# Nanobody mutants against Culicoides sonorensis CSON010336

Target sequence, from the CSON010336 protein of Culicoides sonorensis: MPSDLEIEEIHNLLSRHRIQIGKDIEAHLLGLLVKKNVLTLDDEEFVSNGLTIDDKCNRLIEIISKNGYDKFQEFCYSIESEFTKLITDLINDGLNCSKLN

Starting nanobody, numbered sequentially along the chain: QVQLVESGGGLVQAGGSLRLSCAASGFTFSSGYTHWYRQAPGKEREWVAAIIGRSGITHYADSVKGRFTISRDNAKNTVYLQMNSLKPEDTAVYYCNVKLINRRRGLANYWGQGTQVTVSA

Predicted starting complex, target first:
Amino acid sequence: MPSDLEIEEIHNLLSRHRIQIGKDIEAHLLGLLVKKNVLTLDDEEFVSNGLTIDDKCNRLIEIISKNGYDKFQEFCYSIESEFTKLITDLINDGLNCSKLN
Amino acid sequence: QVQLVESGGGLVQAGGSLRLSCAASGFTFSSGYTHWYRQAPGKEREWVAAIIGRSGITHYADSVKGRFTISRDNAKNTVYLQMNSLKPEDTAVYYCNVKLINRRRGLANYWGQGTQVTVSA
Repeated sequence: MPSDLEIEEIHNLLSRHRIQIGKDIEAHLLGLLVKKNVLTLDDEEFVSNGLTIDDKCNRLIEIISKNGYDKFQEFCYSIESEFTKLITDLINDGLNCSKLN
Repeated sequence: QVQLVESGGGLVQAGGSLRLSCAASGFTFSSGYTHWYRQAPGKEREWVAAIIGRSGITHYADSVKGRFTISRDNAKNTVYLQMNSLKPEDTAVYYCNVKLINRRRGLANYWGQGTQVTVSA
């Protein structure tokens, strides 16, 4: 079960990249996430029903972050081949997320 | 225990080539996100290249694109940086870095000690 710190860390990381996430949502990110079983069809509908790109980003970020590093890892693996700008940005930003090492 | 050891640095004339190696123990490169960084004296460390997780897709900083190639040999558990058409501005200490997503520890971040590359005019 993820800690509040773990959830907050992932949420903050994803939030720093909301512009790129928004662009990728407008492309085909949500469909890919359903195909890879990161999102359910209900999740995809919930995110898609956001009134603005910013609202859609917030909804996606909440879904990915709430289940901690397990869900975040699934997300990262799913986007590696098709959303390379996003994965590169997330991983490079994550340098400060492992200060416990 | 994760360890990263870089090698292959040295002195080379402009236009020359070097191949850097990063040998790992304590994990396999096929499970991690591996980067090369470099740091010239008096400058901030800058990102150079990446080879991504399980997919093995590669990315490069604009300053090295077309000249440098990152690759991975899973059998030797080693990542390489082939550096061609070297320029004096490529002079730096080159660092291998691995980021892991670990279910128990979150994002883990490991650095090697660095290897010096010097490119003379």

All structures and binding effects here were computed rather than measured, so they remain predictions, however plausible.

## 1. Leu107Val

Predicted affinity fell with Leu107Val in CDR3. Leucine had rested against the target's Gly94, whereas the mutant could not be placed reliably on the target. The shorter valine may have lacked the necessary reach. The starting design remained the running best.

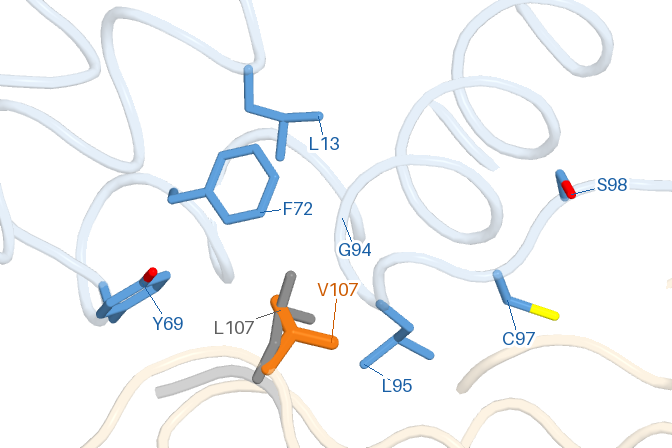
Leu107Val near target Gly94 and Leu95, with the old side chain gray, the new one orange and target residues blue. The close-ups each come from a single predicted structure, whose polar contacts are dashed; a bond that most other predictions lack is treated as absent in the text.

## 2. Ile101Leu and Leu107Phe

Together, the CDR3 replacements Ile101Leu and Leu107Phe were predicted to be harmful. Besides Leu107's contact with target Gly94, they put at stake Ile101's packing against target Gln73 and Cys76 and its backbone hydrogen bond to Gln73. Both kept greasy character but altered shape. The mutant's position was uncertain, and neither replacement could be blamed alone.

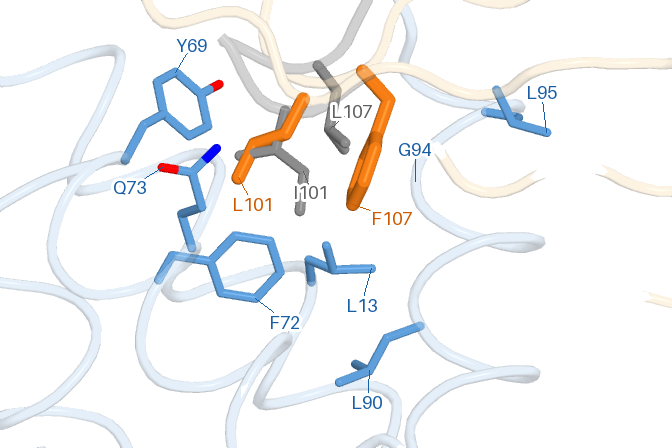
Ile101Leu and Leu107Phe with target Phe72, Gln73, Gly94 and Leu95.

## 3. Lys99Phe

Lys99Phe, in CDR3, was expected to help. Lysine had lain against target Ile91 and Leu95. Phenylalanine met Ile91 and Gly94, while the nanobody's framework Tyr37 picked up Leu95. An uncharged ring probably suited this hydrophobic patch better than a charged side chain that prefers water. This mutant became the running best.

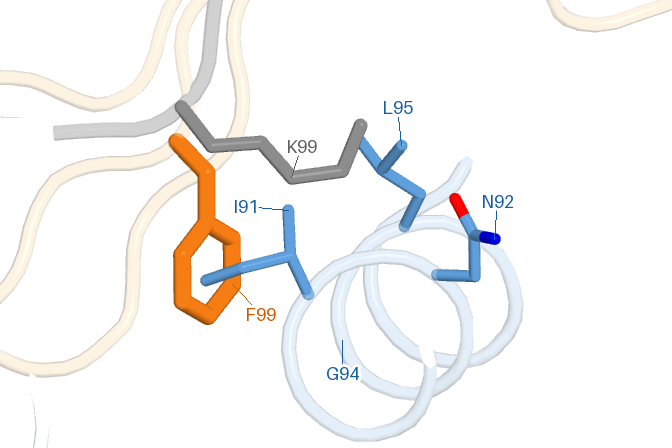
Lys99Phe beside target Ile91, Gly94 and Leu95.

## 4. Tyr33Phe

With Tyr33Phe in CDR1, predicted affinity fell sharply. Tyrosine had contacted target Tyr77, Glu80, Ile87 and Ile91 and formed a hydrogen bond to Glu80. No dependable binding arrangement emerged for the mutant. Since phenylalanine lacks only the hydroxyl, that group's bond to the acidic side chain was probably important.

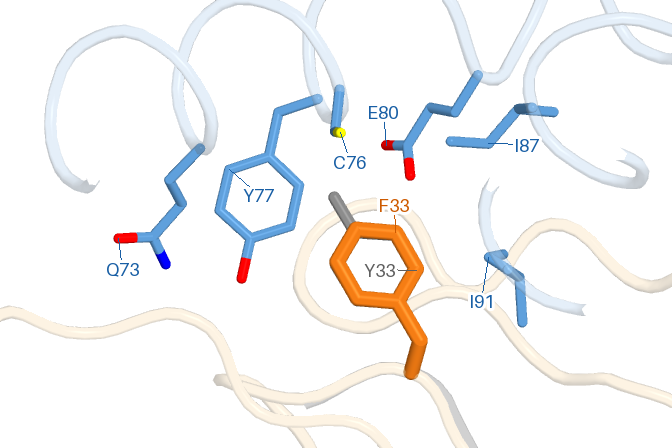
Tyr33Phe among target Tyr77, Glu80, Ile87 and Ile91.

## 5. Gly53Asp

The CDR2 replacement Gly53Asp was expected to hurt. Glycine had only grazed target Tyr77 and Glu80, and aspartate found no lasting partner. The nanobody's Tyr33 lost its hydrogen bond to Glu80 and its packing with Glu80 and Ile87. New contacts, from its Trp47 to target Thr88 and Asn92 and from its Ile101 to target Tyr69, did not compensate. A negative charge near Glu80 may have unsettled the site.

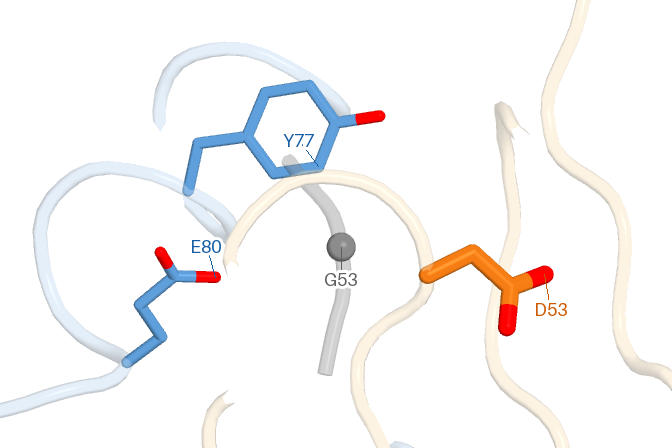
Gly53Asp near target Tyr77 and Glu80.

## 6. Ile101Ala

Ile101Ala was predicted to be very harmful. In the running best, this CDR3 isoleucine nestled against target Phe72, Gln73 and Cys76, while the mutant had no well-defined position on the target. Trimming the side chain to a methyl group probably removed hydrophobic bulk needed against this helix.

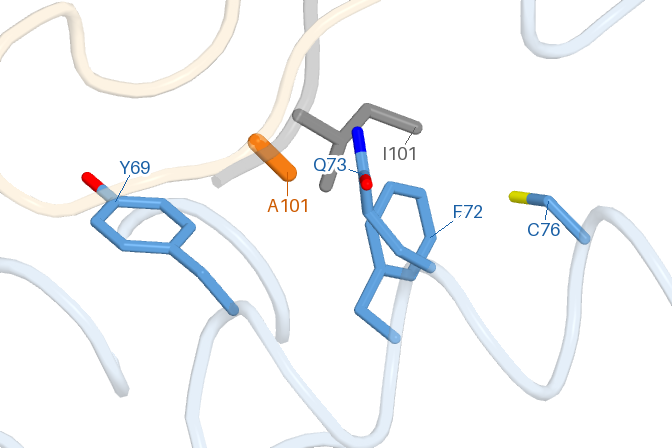
Ile101Ala facing target Tyr69, Phe72, Gln73 and Cys76.

## 7. Ile52Asn

A steep fall in predicted affinity followed Ile52Asn in CDR2. Isoleucine had leaned on target Glu80, and the mutant's placement was too uncertain to interpret. A polar amide may have been poorly accommodated beside Glu80, though the contacts did not establish this.

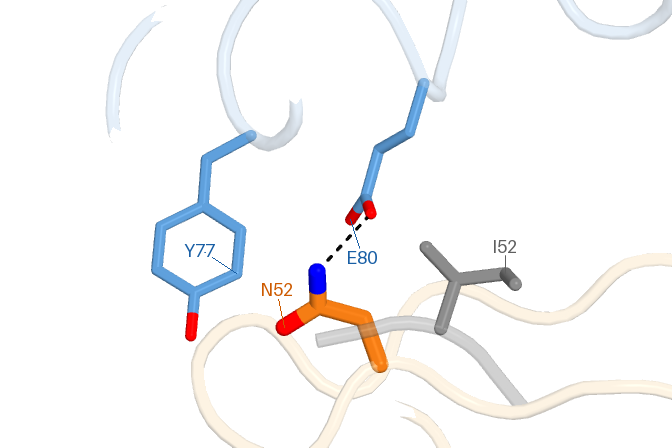
Ile52Asn beside target Tyr77 and Glu80.

## 8. Ile52Ala and Asn109His

Predicted affinity rose sharply when Ile52Ala in CDR2 was combined with Asn109His in CDR3. Alanine kept only a faint contact with target Glu80. Histidine preserved asparagine's contact with target Leu95 and added hydrogen bonds to the backbone of Ile91 and Asp93.

The nanobody also shifted on the target. Its His35 gained a hydrogen bond to the Ile91 backbone, and its Trp47 settled against Thr88 and Asn92. Its Ser31 lost a backbone hydrogen bond to Tyr77, while its Phe99 left Gly94 and its Ile101 left Cys76. A smaller residue at 52 may have allowed a new seating that histidine secured, but neither replacement was tested alone. Both entered the running best.

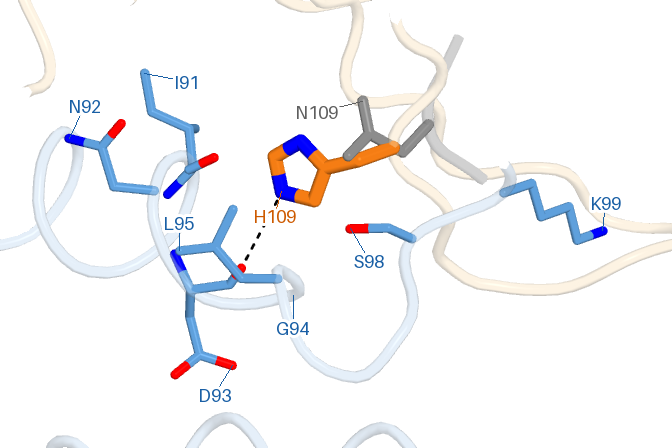
Asn109His with target Ile91, Asn92, Asp93 and Leu95.

## 9. Asn102Gly

Asn102Gly was predicted to be helpful. Both the old and new CDR3 residues merely brushed target Tyr69, so the contacts did not explain the gain. Glycine permits backbone angles that are difficult for other residues and may have eased the loop's turn. The replacement was carried forward.

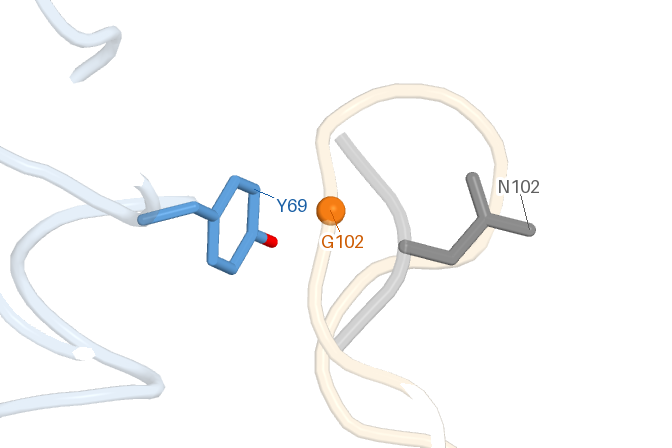
Asn102Gly near target Tyr69.

## 10. Leu107Val

Tried in the new running best, Leu107Val was expected to hurt badly. By now leucine occupied a different site, among target Glu9, Ile10, Leu13, Tyr69 and Phe72, with a backbone hydrogen bond to Glu9. Valine kept all of this except Ile10, and the nanobody's Tyr33 gained a contact with target Cys76. The shorter side chain apparently left a largely hydrophobic pocket underfilled.

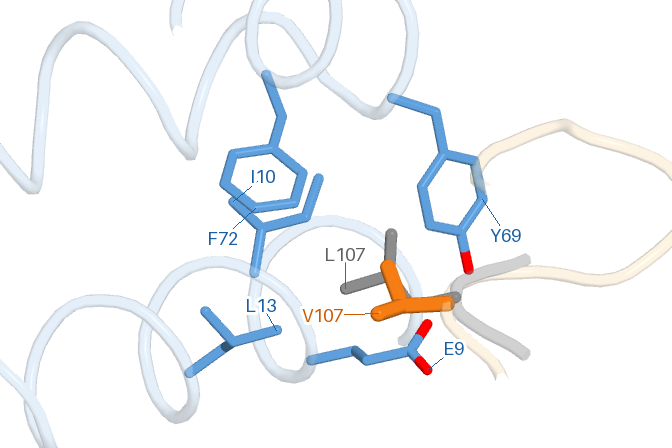
Leu107Val among target Glu9, Ile10, Leu13, Tyr69 and Phe72.

## 11. Tyr33Val

Tyr33Val brought a large fall in predicted affinity. The CDR1 tyrosine had still been hydrogen-bonded to target Glu80 and in contact with Glu80, Ile87 and Ile91. Valine offered neither ring nor hydroxyl, and the mutant could not be positioned with confidence. As with phenylalanine, hydrophobic character alone seemed insufficient.

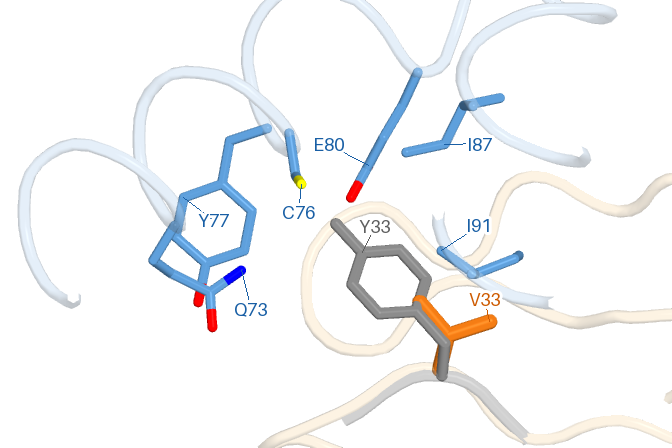
Tyr33Val, laid onto the earlier design's pose, with target Glu80, Ile87 and Ile91.

## 12. Gly106Tyr

In CDR3, Gly106Tyr was predicted to be strongly harmful. Tyrosine, like glycine, only skimmed target Glu9 and Tyr69, so the contacts left the loss unexplained. The loop may have needed glycine's flexibility or small size next to the nanobody's Leu107.

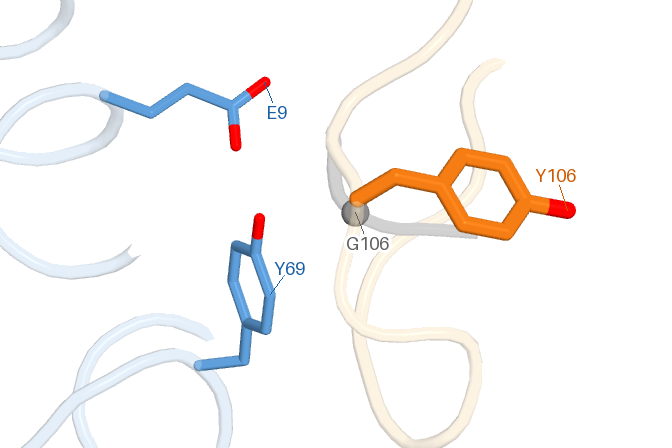
Gly106Tyr near target Glu9 and Tyr69.

## 13. Leu107Trp

Predicted affinity fell a long way with Leu107Trp. Leucine had fitted between target Glu9, Ile10, Leu13, Tyr69 and Phe72, but the tryptophan mutant yielded no trustworthy complex. Its rigid double ring was probably too large for that space.

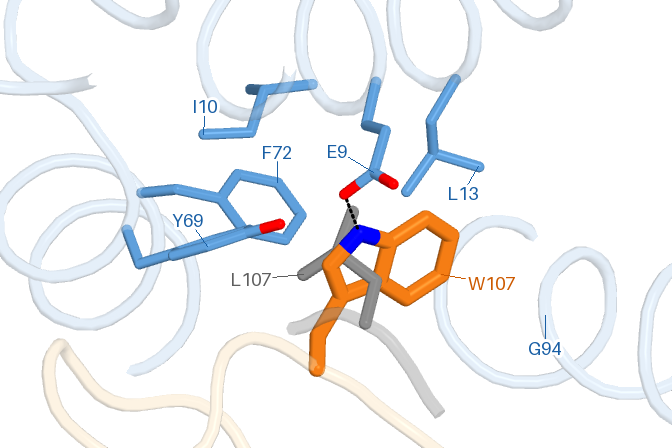
Leu107Trp with target Glu9, Ile10, Leu13, Tyr69 and Phe72.

## 14. Leu107Ile

Leu107Ile was expected to hurt. Isoleucine stayed against target Glu9, Leu13, Tyr69 and Phe72 but lost the Ile10 contact and the backbone hydrogen bond to Glu9. It matches leucine in size but, like valine, branches next to the backbone. Both missed Ile10, suggesting that the pocket preferred leucine's more distant branch point.

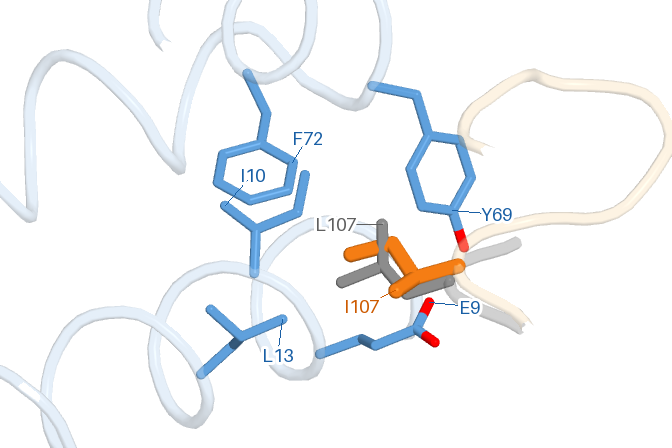
Leu107Ile among target Glu9, Ile10, Leu13, Tyr69 and Phe72.

## 15. Arg103Phe and Leu107Pro

The CDR3 pair Arg103Phe and Leu107Pro was predicted to be very harmful. Arginine had formed a salt bridge with target Asp70, which phenylalanine cannot do. Proline lacks both leucine's reach and a backbone NH, threatening the pocket packing and the hydrogen bond to target Glu9. The mutant's placement was unresolved, and either replacement could have caused the loss.

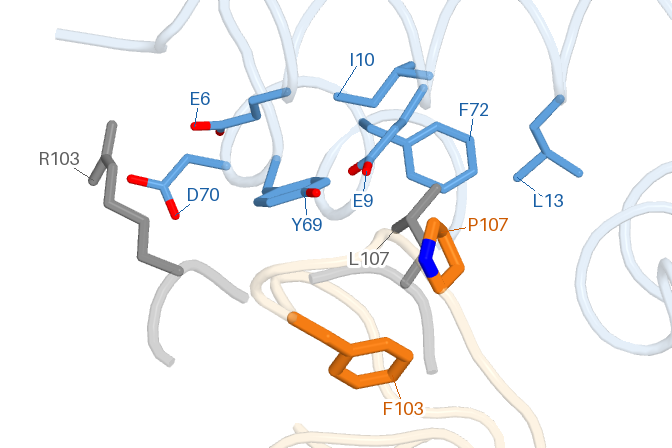
Arg103Phe and Leu107Pro with target Glu6, Glu9, Ile10, Asp70 and Phe72.

## 16. Ile57Leu

Ile57Leu, in CDR2, was predicted to be harmless, with no clear gain. Leucine lay against target Glu80 and Ser81 just as isoleucine had, and the nanobody's Tyr33 and Trp47 added contacts with target Cys76 and Leu100, respectively. This site seemed to accept either branching pattern. The running best kept isoleucine.

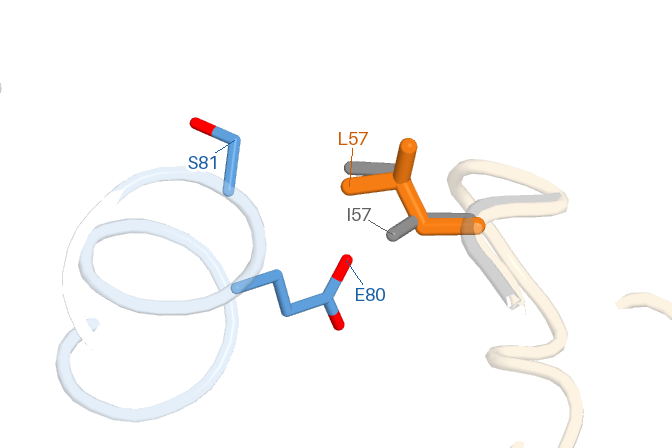
Ile57Leu beside target Glu80 and Ser81.

## 17. Arg105Tyr

Predicted affinity rose with Arg105Tyr in CDR3. Neither residue made a persistent contact with the target, although the nanobody's nearby Arg103 came to rest against target Tyr69. The benefit may have been indirect, perhaps through loop shape or less crowding of positive charge among consecutive arginines. This mutant became the running best.

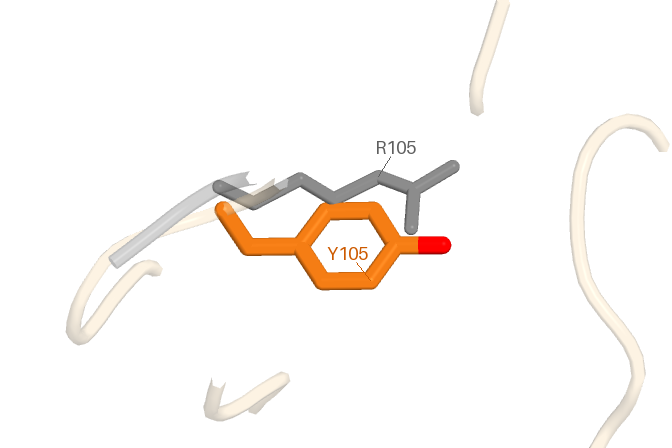
Arg105Tyr, with no target residue close enough to be drawn.

## 18. Ile57Phe and Phe99Gln

Combining Ile57Phe in CDR2 with Phe99Gln in CDR3 was expected to hurt severely. Phe57 kept target Ser81 but lost Glu80, and the polar Gln99 scarcely reached target Ile91, which phenylalanine had covered. The nanobody's Arg103 also left target Tyr69, and its Leu107 lost Ile10 and the backbone hydrogen bond to Glu9. Poorer hydrophobic packing at 99 would fit the earlier result there, but the two replacements were not separated. Neither was kept.

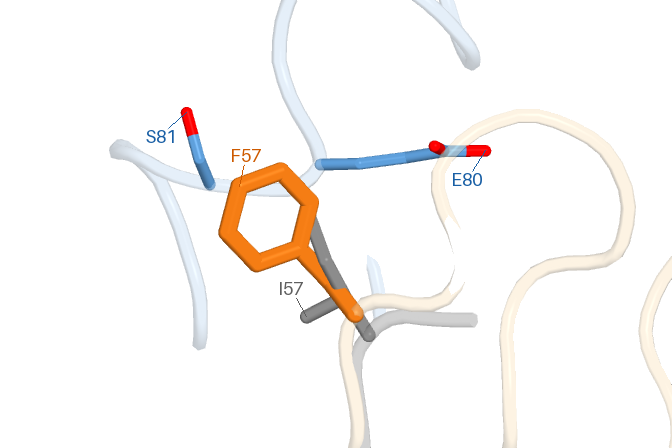
Ile57Phe beside target Glu80 and Ser81.

## The final design

The best design overall was mutant 17, carrying Ile52Ala, Lys99Phe, Asn102Gly, Arg105Tyr and Asn109His. Its predicted affinity was far above that of the start, and its interface was modelled with confidence.

Final sequence: QVQLVESGGGLVQAGGSLRLSCAASGFTFSSGYTHWYRQAPGKEREWVAAIAGRSGITHYADSVKGRFTISRDNAKNTVYLQMNSLKPEDTAVYYCNVFLIGRRYGLAHYWGQGTQVTVSA

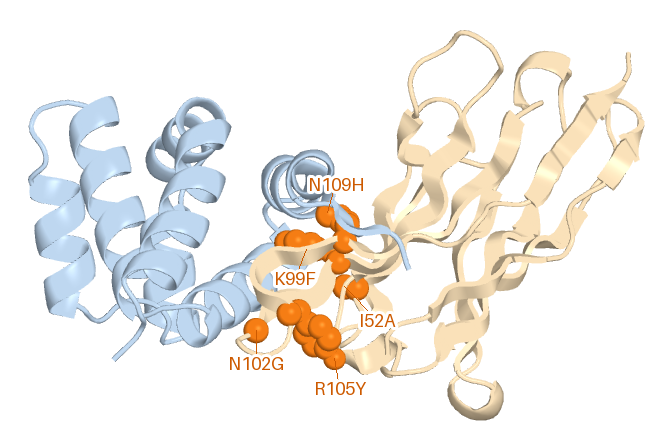
The whole final complex, with the target pale blue, the nanobody pale orange and side chains that differ from the start shown as orange spheres.

## What the target wants from a binder

The predictions favored closely fitted hydrophobic side chains on the target's helices, supported by specific hydrogen bonds. In CDR3, leucine at 107 best suited the pocket of target Glu9, Ile10, Leu13, Tyr69 and Phe72. Ile101 supplied bulk against target Tyr69, Phe72 and Gln73. Arg103 offered a positive charge to nearby acids, finally Glu6, though it was never replaced alone.

Around target Glu80, the favored residue was tyrosine at 33, whose hydroxyl bonded to the acid while its ring met Ile87 and Ile91. The nanobody's Ser55 also bonded to Glu80, and position 57 accepted isoleucine or leucine. Around target Ile91, the predictions preferred phenylalanine at 99, with His35 and His109 bonding to the target backbone. His109 was supported only in combination with Ala52. Framework Tyr37, Trp47 and Trp111 extended the interface over target Thr88, Asn92 and Leu95.

The predictions argued against losing the hydroxyl at 33, shrinking 101, reshaping 107, or placing asparagine at 52 or aspartate at 53 near target Glu80. CDR3 positions with little direct contact mattered too: the modelled loop did better with glycine at 102 and tyrosine at 105, and much worse when tyrosine replaced the glycine at 106.